# Design review: a minibinder against a PD(D/E)XK endonuclease domain-containing protein

The target was a PD(D/E)XK endonuclease domain-containing protein.

Target sequence: MKKFTISTATRKKAEKRAADLPLLNNSIRKGKGAAVAYIGEALVLHLEGGEIKDTYDYDLIDRNGVKIDVKTKERKVAPRSNYNCTVADFNTKQKCDRYAFVSVLNDMKTAWYLGSISKEEFYKKAVFRKKGELDPDSSPNYPFKFTADCYNIPTSELELE

Starting minibinder sequence: DEPEDERGLSPAARRLLRAVRSGRYPGKDIVEVAKERYTPAQRRDVLRELEDNNNANRPYDRF

The two are predicted to dock like this:
């Protein structure tokens, strides 16, 4: 995975885009989740080139016309290769070619490009987890039950370009 | 009492989940219901919120 410093300009632009989404302002994340997602889009755009599209099906098209959906997670600590990357079951119908995964620290000053994977290869490798199932990777001190049906792969299964 | 997947959601995301569960949209999944209720930008962001909420407080994120 590749580590990046997020510029103040990039963070402010993402925060402005998030502020323009009043439907999400009252979430527990108070719109920060949208800002984090926009940072992930900007990072992948920087790496892959192309154009942001702001669609449900994908976030950008790269220089080769590949439709990429960027999955960005806010983290308290640096990601590790054994950490899972997740796609919710209801989003499996997104009409994209690839998933790209990004982690962003809580201060939005540091991020990692974890890698990418084709949608086809993702579903060949992914492990399905059902809502209410205990996450086998959670610890006894911090158990986690999945709140939705989802697909998971380890970060180590992603491709770095 | 309250479903875990509604915890911490915005009112828009919570209303979407409840609309899907109400039976008012027979045969439609949450993405199709969102298409009827929201602009394309709102739909993308509400569905992203719902996906992210499943990942909230995942314990190994604390290592």
């Amino acid at each position: 995975m590749k580590k990046f410093t997020i510029s103040t300009a990039t963070r402010k632009k993402a925060e402005k885009r998030a502020a323009d989404l009043p439907l999400l302002n009252n979430s527990i994340r108070k719109g920060k989740g949208a800002a984090v997602a926009y940072i992930g889009e900007a990072l992948v755009l920087h790496l892959e080139g192309g154009e942001i599209k702001d669609t449900y099906d994908y976030d950008l098209i790269d220089r080769n016309g590949v439709k990429i959906d960027v999955k960005t997670k806010e983290r308290k600590v640096a990601p590790r290769s054994n950490y899972n990357c997740t796609v919710a079951d209801f989003n499996t119908k997104q009409k994209c070619d690839r998933y790209a995964f990004v982690s962003v620290l809580n201060d939005m000053k540091t991020a990692w490009y974890l890698g990418s994977i084709s949608k086809e290869e993702f579903y060949k490798k992914a492990v399905f987890r059902k809502k209410g199932e205990l996450d086998p990777d959670s610890s006894p001190n911090y158990p986690f039950k999945f709140t939705a049906d989802c697909y998971n792969i380890p970060t180590s299964e992603l491709e770095l370009e | 009492d309250e479903p875990e997947d509604e915890r911490g959601l915005s009112p828009a995301a919570r209303r979407l989940l409840r609309a899907v569960r109400s039976g008012r949209y027979p045969g439609k999944d949450i993405v199709e219901v969102a298409k009827e209720r929201y602009t394309p930008a709102q739909r993308r962001d509400v569905l992203r919120e719902l996906e992210d909420n499943n990942n909230a407080n995942r314990p190994y994120d604390r290592f």

All structures and effects on binding described here were computed, and none has been tested by experiment.

## 1. L47I

L47I, in the binder's third helix, was predicted to be damaging. Leu47 had packed against target Tyr56 and Phe90, whereas the isoleucine variant could not be placed on the target with confidence. Isoleucine is just as hydrophobic but branches closer to the backbone, so it may have fitted these aromatic rings less well. The starting design remained the parent sequence.

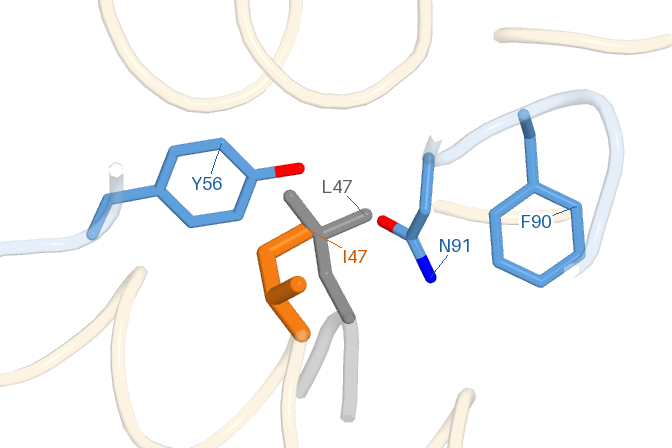
L47I beside target Tyr56, Phe90 and Asn91, with the old side chain in gray, the new one in orange and target residues in blue. Dashes in these pictures mark polar contacts in a single prediction; the discussion ignores those that don't recur across predictions.

## 2. R44L

The R44L variant scored below the parent sequence and was set aside. From the binder's third helix, Arg44 had formed salt bridges with target Asp54 and Asp59, hydrogen bonded to Tyr38 and rested against Tyr56, although it also lay near the target's positively charged Arg17. Leucine gave no reliable model of the complex. Losing the attraction to the aspartates probably outweighed any relief from repulsion.

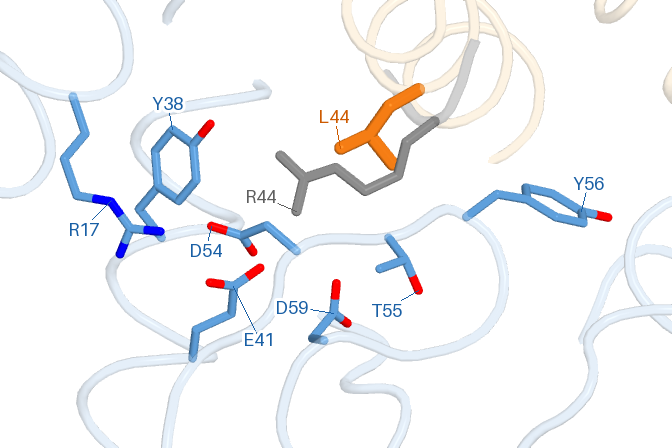
R44L with target Arg17, Tyr38, Asp54, Tyr56 and Asp59.

## 3. R44Y

Tyrosine at the same binder position, R44Y, was predicted to be strongly deleterious. Tyrosine can pack and donate a hydrogen bond, but like leucine it cannot replace arginine's salt bridges to target Asp54 and Asp59. Its rigid ring may also have been harder to accommodate, though the bound arrangement was too uncertain to show why it fared so poorly.

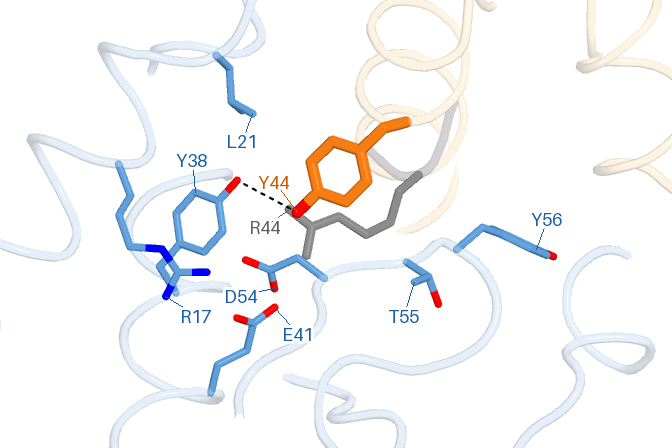
R44Y among target Arg17, Leu21, Tyr38, Glu41, Asp54 and Tyr56.

## 4. D29A

D29A, in the loop leading into the binder's second helix, scored far below the parent sequence. Asp29 had made a salt bridge with target Lys93, which alanine cannot form, and the variant had no well-defined position on the target. The charge pair may have secured this edge of the interface. Aspartate often stabilizes the start of a helix as well, so an effect on the binder's own structure was also possible.

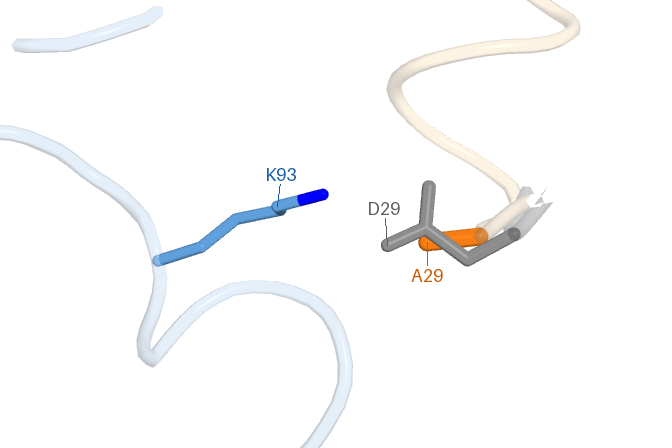
D29A near target Lys93, with the variant overlaid on the parent's pose.

## 5. E51H

The E51H mutation was predicted to be severely damaging. Glu51, in the binder's third helix, had formed a salt bridge with target Lys71 and hydrogen bonds with Asn91 and the backbone of Ala88, while packing against those residues and Phe90. No trustworthy complex emerged with histidine. Its shorter, mostly uncharged side chain presumably could not satisfy a site that offered both a positive charge and hydrogen bond donors.

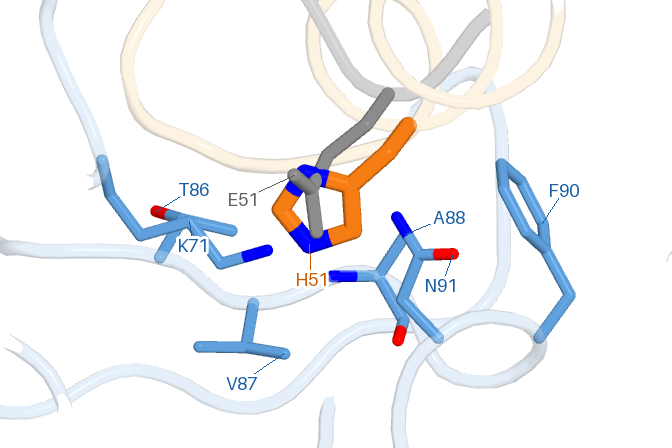
E51H overlaid on the parent's pose, with target Lys71, Ala88, Phe90 and Asn91.

## 6. R48M

R48M, also in the binder's third helix, was predicted to be deleterious. In the parent sequence, Arg48 had simply packed against target Ala37, a role that methionine might have been expected to fill, yet the variant's placement was uncertain. That contact alone did not explain the result. One possibility is that arginine's charge suited the surroundings, which included target Glu41.

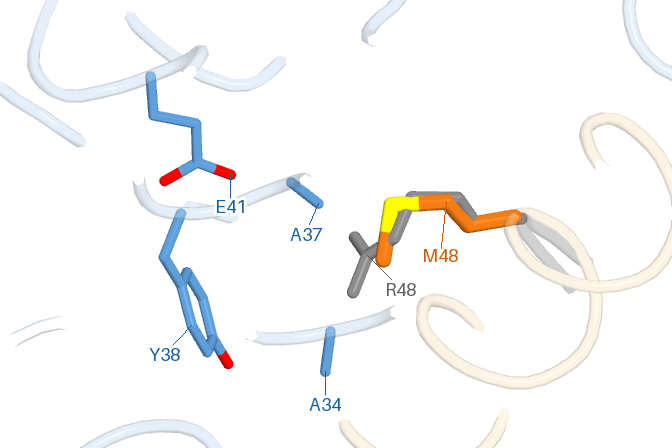
R48M with target Ala34, Ala37, Tyr38 and Glu41.

## 7. D45N

D45N was predicted to be neutral. Asp45 in the binder's third helix lay against target Leu21, and asparagine kept that contact. The side chains are similar in size and shape, which suggests that the negative charge mattered little here. With no clear gain, the mutation was not carried forward.

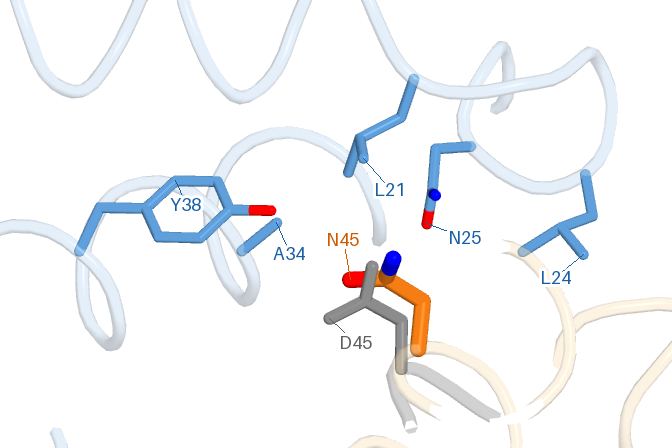
D45N beside target Leu21, Leu24, Asn25, Ala34 and Tyr38.

## 8. R62L

Near the binder's C terminus, R62L scored about level with the parent sequence. Arg62 had only grazed target Lys76, while leucine settled against target Tyr142. A hydrophobic contact made from a terminal loop may contribute little if that loop is mobile. The parent sequence kept its arginine.

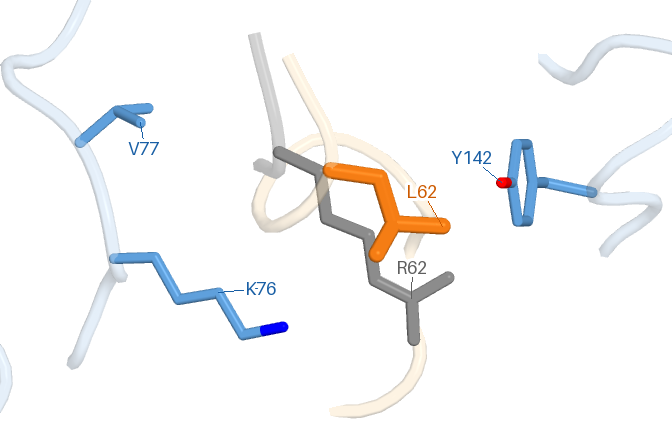
R62L with target Lys76, Val77 and Tyr142.

## 9. R48V

R48V was predicted to be highly damaging. Binder Arg48 had rested on target Ala37, and with valine there was no dependable bound structure to inspect. Like methionine, valine removes the positive charge, but it is also short, branched at the beta carbon and less comfortable in a helix. Those added drawbacks could account for the larger penalty.

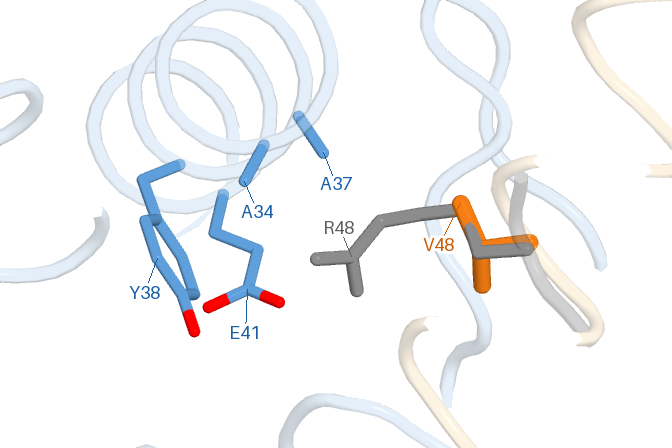
R48V near target Ala34, Ala37, Tyr38 and Glu41.

## 10. R44K

R44K was predicted to be beneficial, and this variant became the parent sequence. Binder Lys44 retained the salt bridge to target Asp59 and the packing against Tyr56. It exchanged arginine's bonds to target Asp54 and Tyr38 for a salt bridge with Asp69 and a hydrogen bond to the Thr55 backbone, and the close approach to target Arg17 disappeared.

Together with the leucine and tyrosine variants, this suggested that the acidic site favored a positive charge, and that lysine's compact ammonium group fitted it better than arginine's broad guanidinium.

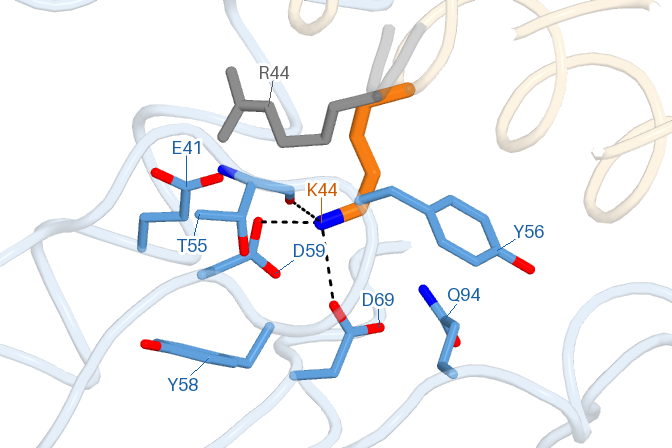
R44K among target Thr55, Tyr56, Asp59 and Asp69.

## 11. N54A

N54A, at the end of the binder's third helix, scored above the parent sequence and was carried forward with R44K. Asn54 had packed against target Phe146, Thr147 and Ala148, hydrogen bonding to the Thr147 side chain and to the backbones of Thr147 and Ala148. Alanine kept the packing on Ala148 and made a backbone-to-backbone hydrogen bond with Thr147.

Elsewhere, binder Arg48 gained a salt bridge to target Glu41, the backbone of binder Asn53 bonded to target Thr147, and binder Asn55 packed against target Phe146. A small, helix-favoring residue may have let this segment sit more snugly, more than repaying the lost side-chain hydrogen bonds.

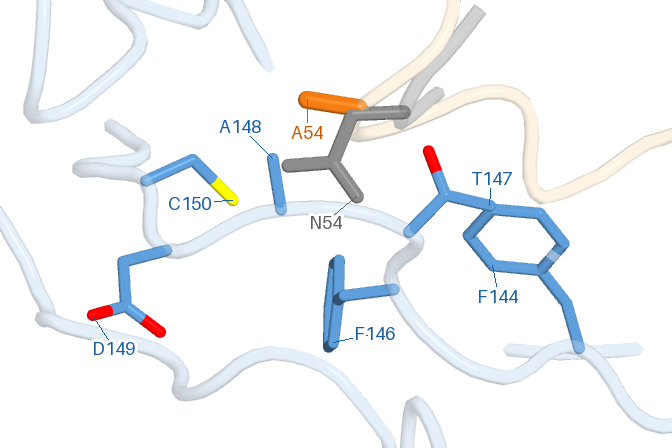
N54A with target Phe146, Thr147, Ala148 and Cys150.

## 12. E51L

The E51L variant scored far below the new parent sequence. Leucine could in principle have preserved some of binder Glu51's packing against target Val87, Ala88 and Phe90, but not its salt bridge to Lys71 or its hydrogen bonds to Ala88 and Asn91. The complex could not be modeled convincingly. As with histidine, loss of the carboxylate was the likely cause.

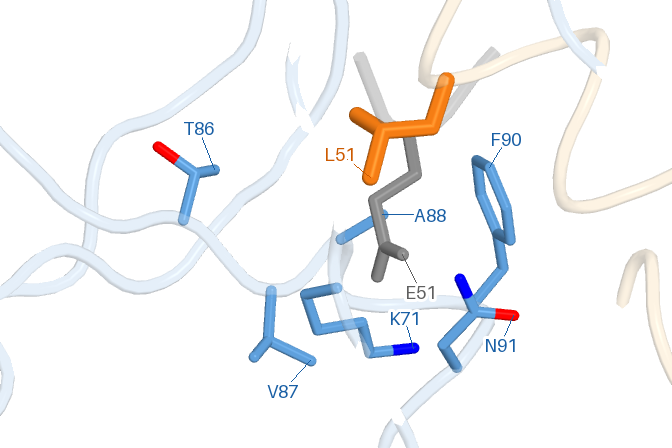
E51L beside target Lys71, Val87, Ala88, Phe90 and Asn91.

## 13. D5T

D5T, in the binder's N-terminal loop, was predicted to be tolerated but was not adopted. Asp5 had contacted target Thr147 and formed a salt bridge with Lys131, whereas threonine kept only the Thr147 contact. Unlike the charge pair made by binder Asp29, this one appeared dispensable, perhaps because it came from a flexible end of the chain.

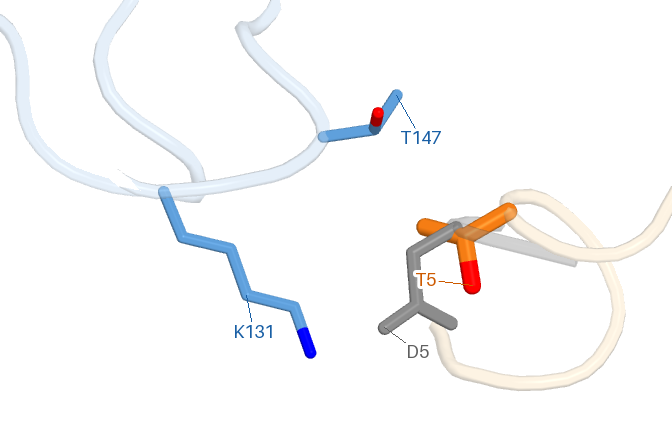
D5T with target Lys131 and Thr147.

## 14. N55G

The N55G mutation was predicted to be neutral, leaving the parent sequence unchanged. Just beyond the binder's third helix, Asn55 had hydrogen bonded to target Thr86 and Asn152, packed against Thr86 and Phe146, and bonded through its backbone to Lys73. Glycine made only glancing contacts with the target. The contacts did not explain why this loss cost so little, although glycine's backbone freedom may have compensated at the helix exit.

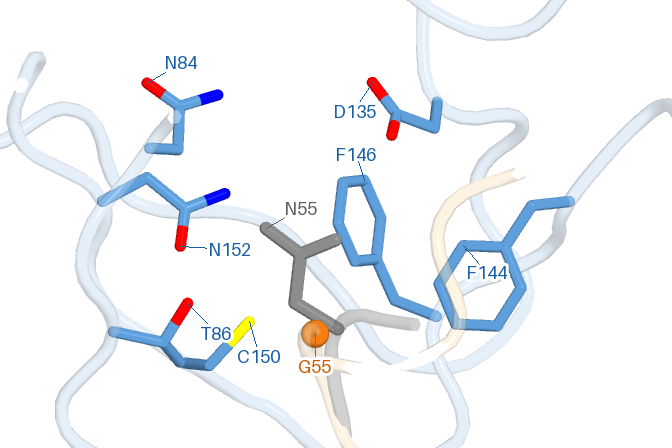
N55G among target Thr86, Phe144, Phe146 and Asn152.

## 15. R43A

R43A was predicted to be advantageous and joined R44K/N54A in the parent sequence. Arg43, early in the binder's third helix, had only brushed target Tyr56, and alanine made no consistent contact with the target. Around it, binder Lys35 gained packing on target Tyr56 and binder Asp45 on target Ala34, while binder Gln42 lost its contact with target Pro22.

The benefit therefore seemed indirect. Alanine may have steadied the helix, or removing a long, charged side chain may have given its neighbors room to settle.

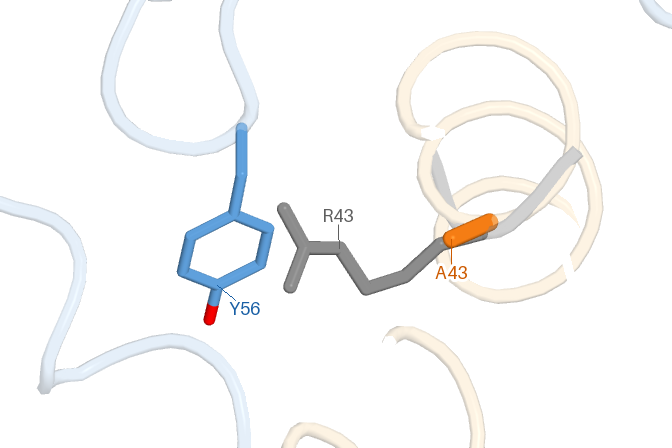
R43A near target Tyr56.

## 16. R48L

R48L was predicted to be strongly deleterious. In this parent sequence, binder Arg48 formed salt bridges with target Glu41 and Asp59 as well as packing on Ala37. Leucine lost these and merely skimmed target Lys71. Binder Glu49 also lost its salt bridge to target Arg29, binder Asn53 a hydrogen bond to target Thr147, and binder Ala54 its packing on target Cys150.

New contacts from the binder's Ala54 backbone to target Thr147 and from binder Pro59 to target Ser138 evidently did not compensate. Methionine, valine and leucine had all scored below arginine, consistent with a preference for a long, positive side chain.

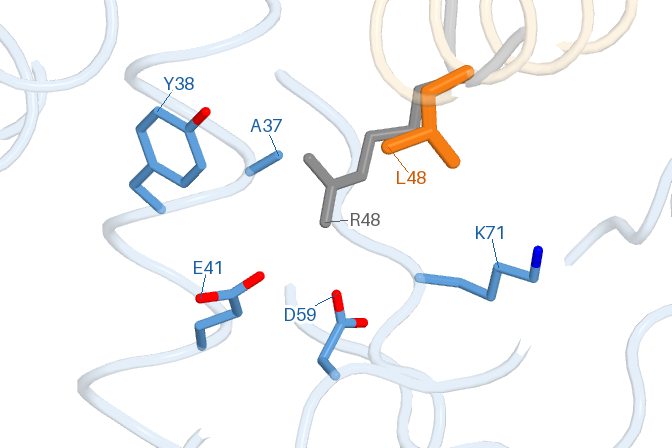
R48L with target Ala37, Glu41, Asp59 and Lys71.

## 17. E51D

E51D scored below the parent sequence and was not kept. Binder Asp51 preserved the salt bridge to target Lys71 and the hydrogen bonds to Ala88 and Asn91, but lost glutamate's packing against Lys71, Val87 and Phe90. Binder Lys44 gave up its bonds to target Asp69 and the Tyr56 backbone while gaining contacts with Asp54 and Thr55. Binder Asp45 left target Ala34, and binder Gln42 regained target Pro22.

Keeping the charge probably explains why the penalty was milder than with histidine or leucine. The shorter side chain may nevertheless have forced the helix to shift to reach the same partners.

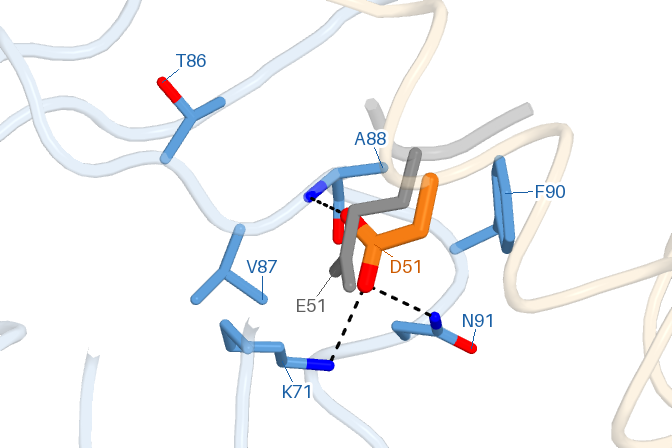
E51D beside target Lys71, Val87, Ala88, Phe90 and Asn91.

## The resulting design

The best variant was R43A/R44K/N54A, which scored far above the starting design and had a confidently predicted interface.

Final sequence: DEPEDERGLSPAARRLLRAVRSGRYPGKDIVEVAKERYTPAQAKDVLRELEDNANANRPYDRF

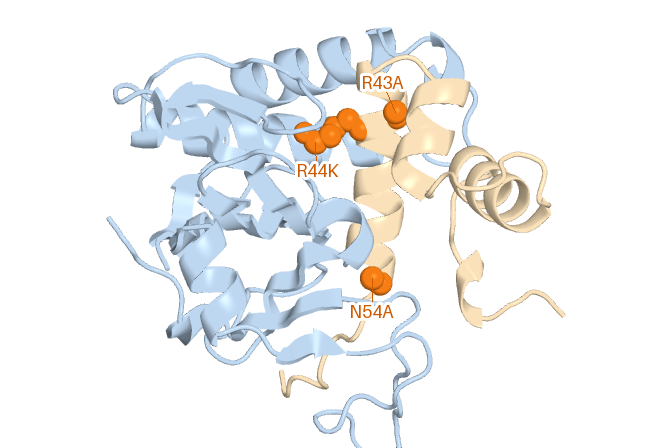
The whole final complex, with the target in pale blue, the binder in pale orange and the R43A/R44K/N54A side chains as orange spheres.

## What this target wants from a binder

The predictions favored a third helix that presented charges of suitable reach. Binder position 44 did best with lysine, facing target Asp59 and Asp69. Position 48 favored arginine, facing target Glu41 and Asp59, and position 51 favored glutamate, engaging target Lys71, Asn91 and the Ala88 backbone. Alongside these, the models supported keeping binder Leu47 against target Tyr56 and Phe90, and binder Asp29 paired with target Lys93.

Alanine was preferred at binder positions 43 and 54, probably because it helped neighboring residues meet the target. Positions 5, 45, 55 and 62 each tolerated the substitution tried and looked the most open to variation. The predictions argued against uncharged replacements at binder positions 29, 44, 48 and 51, and against assuming that conservative mutations such as L47I or E51D are harmless at the center of the interface.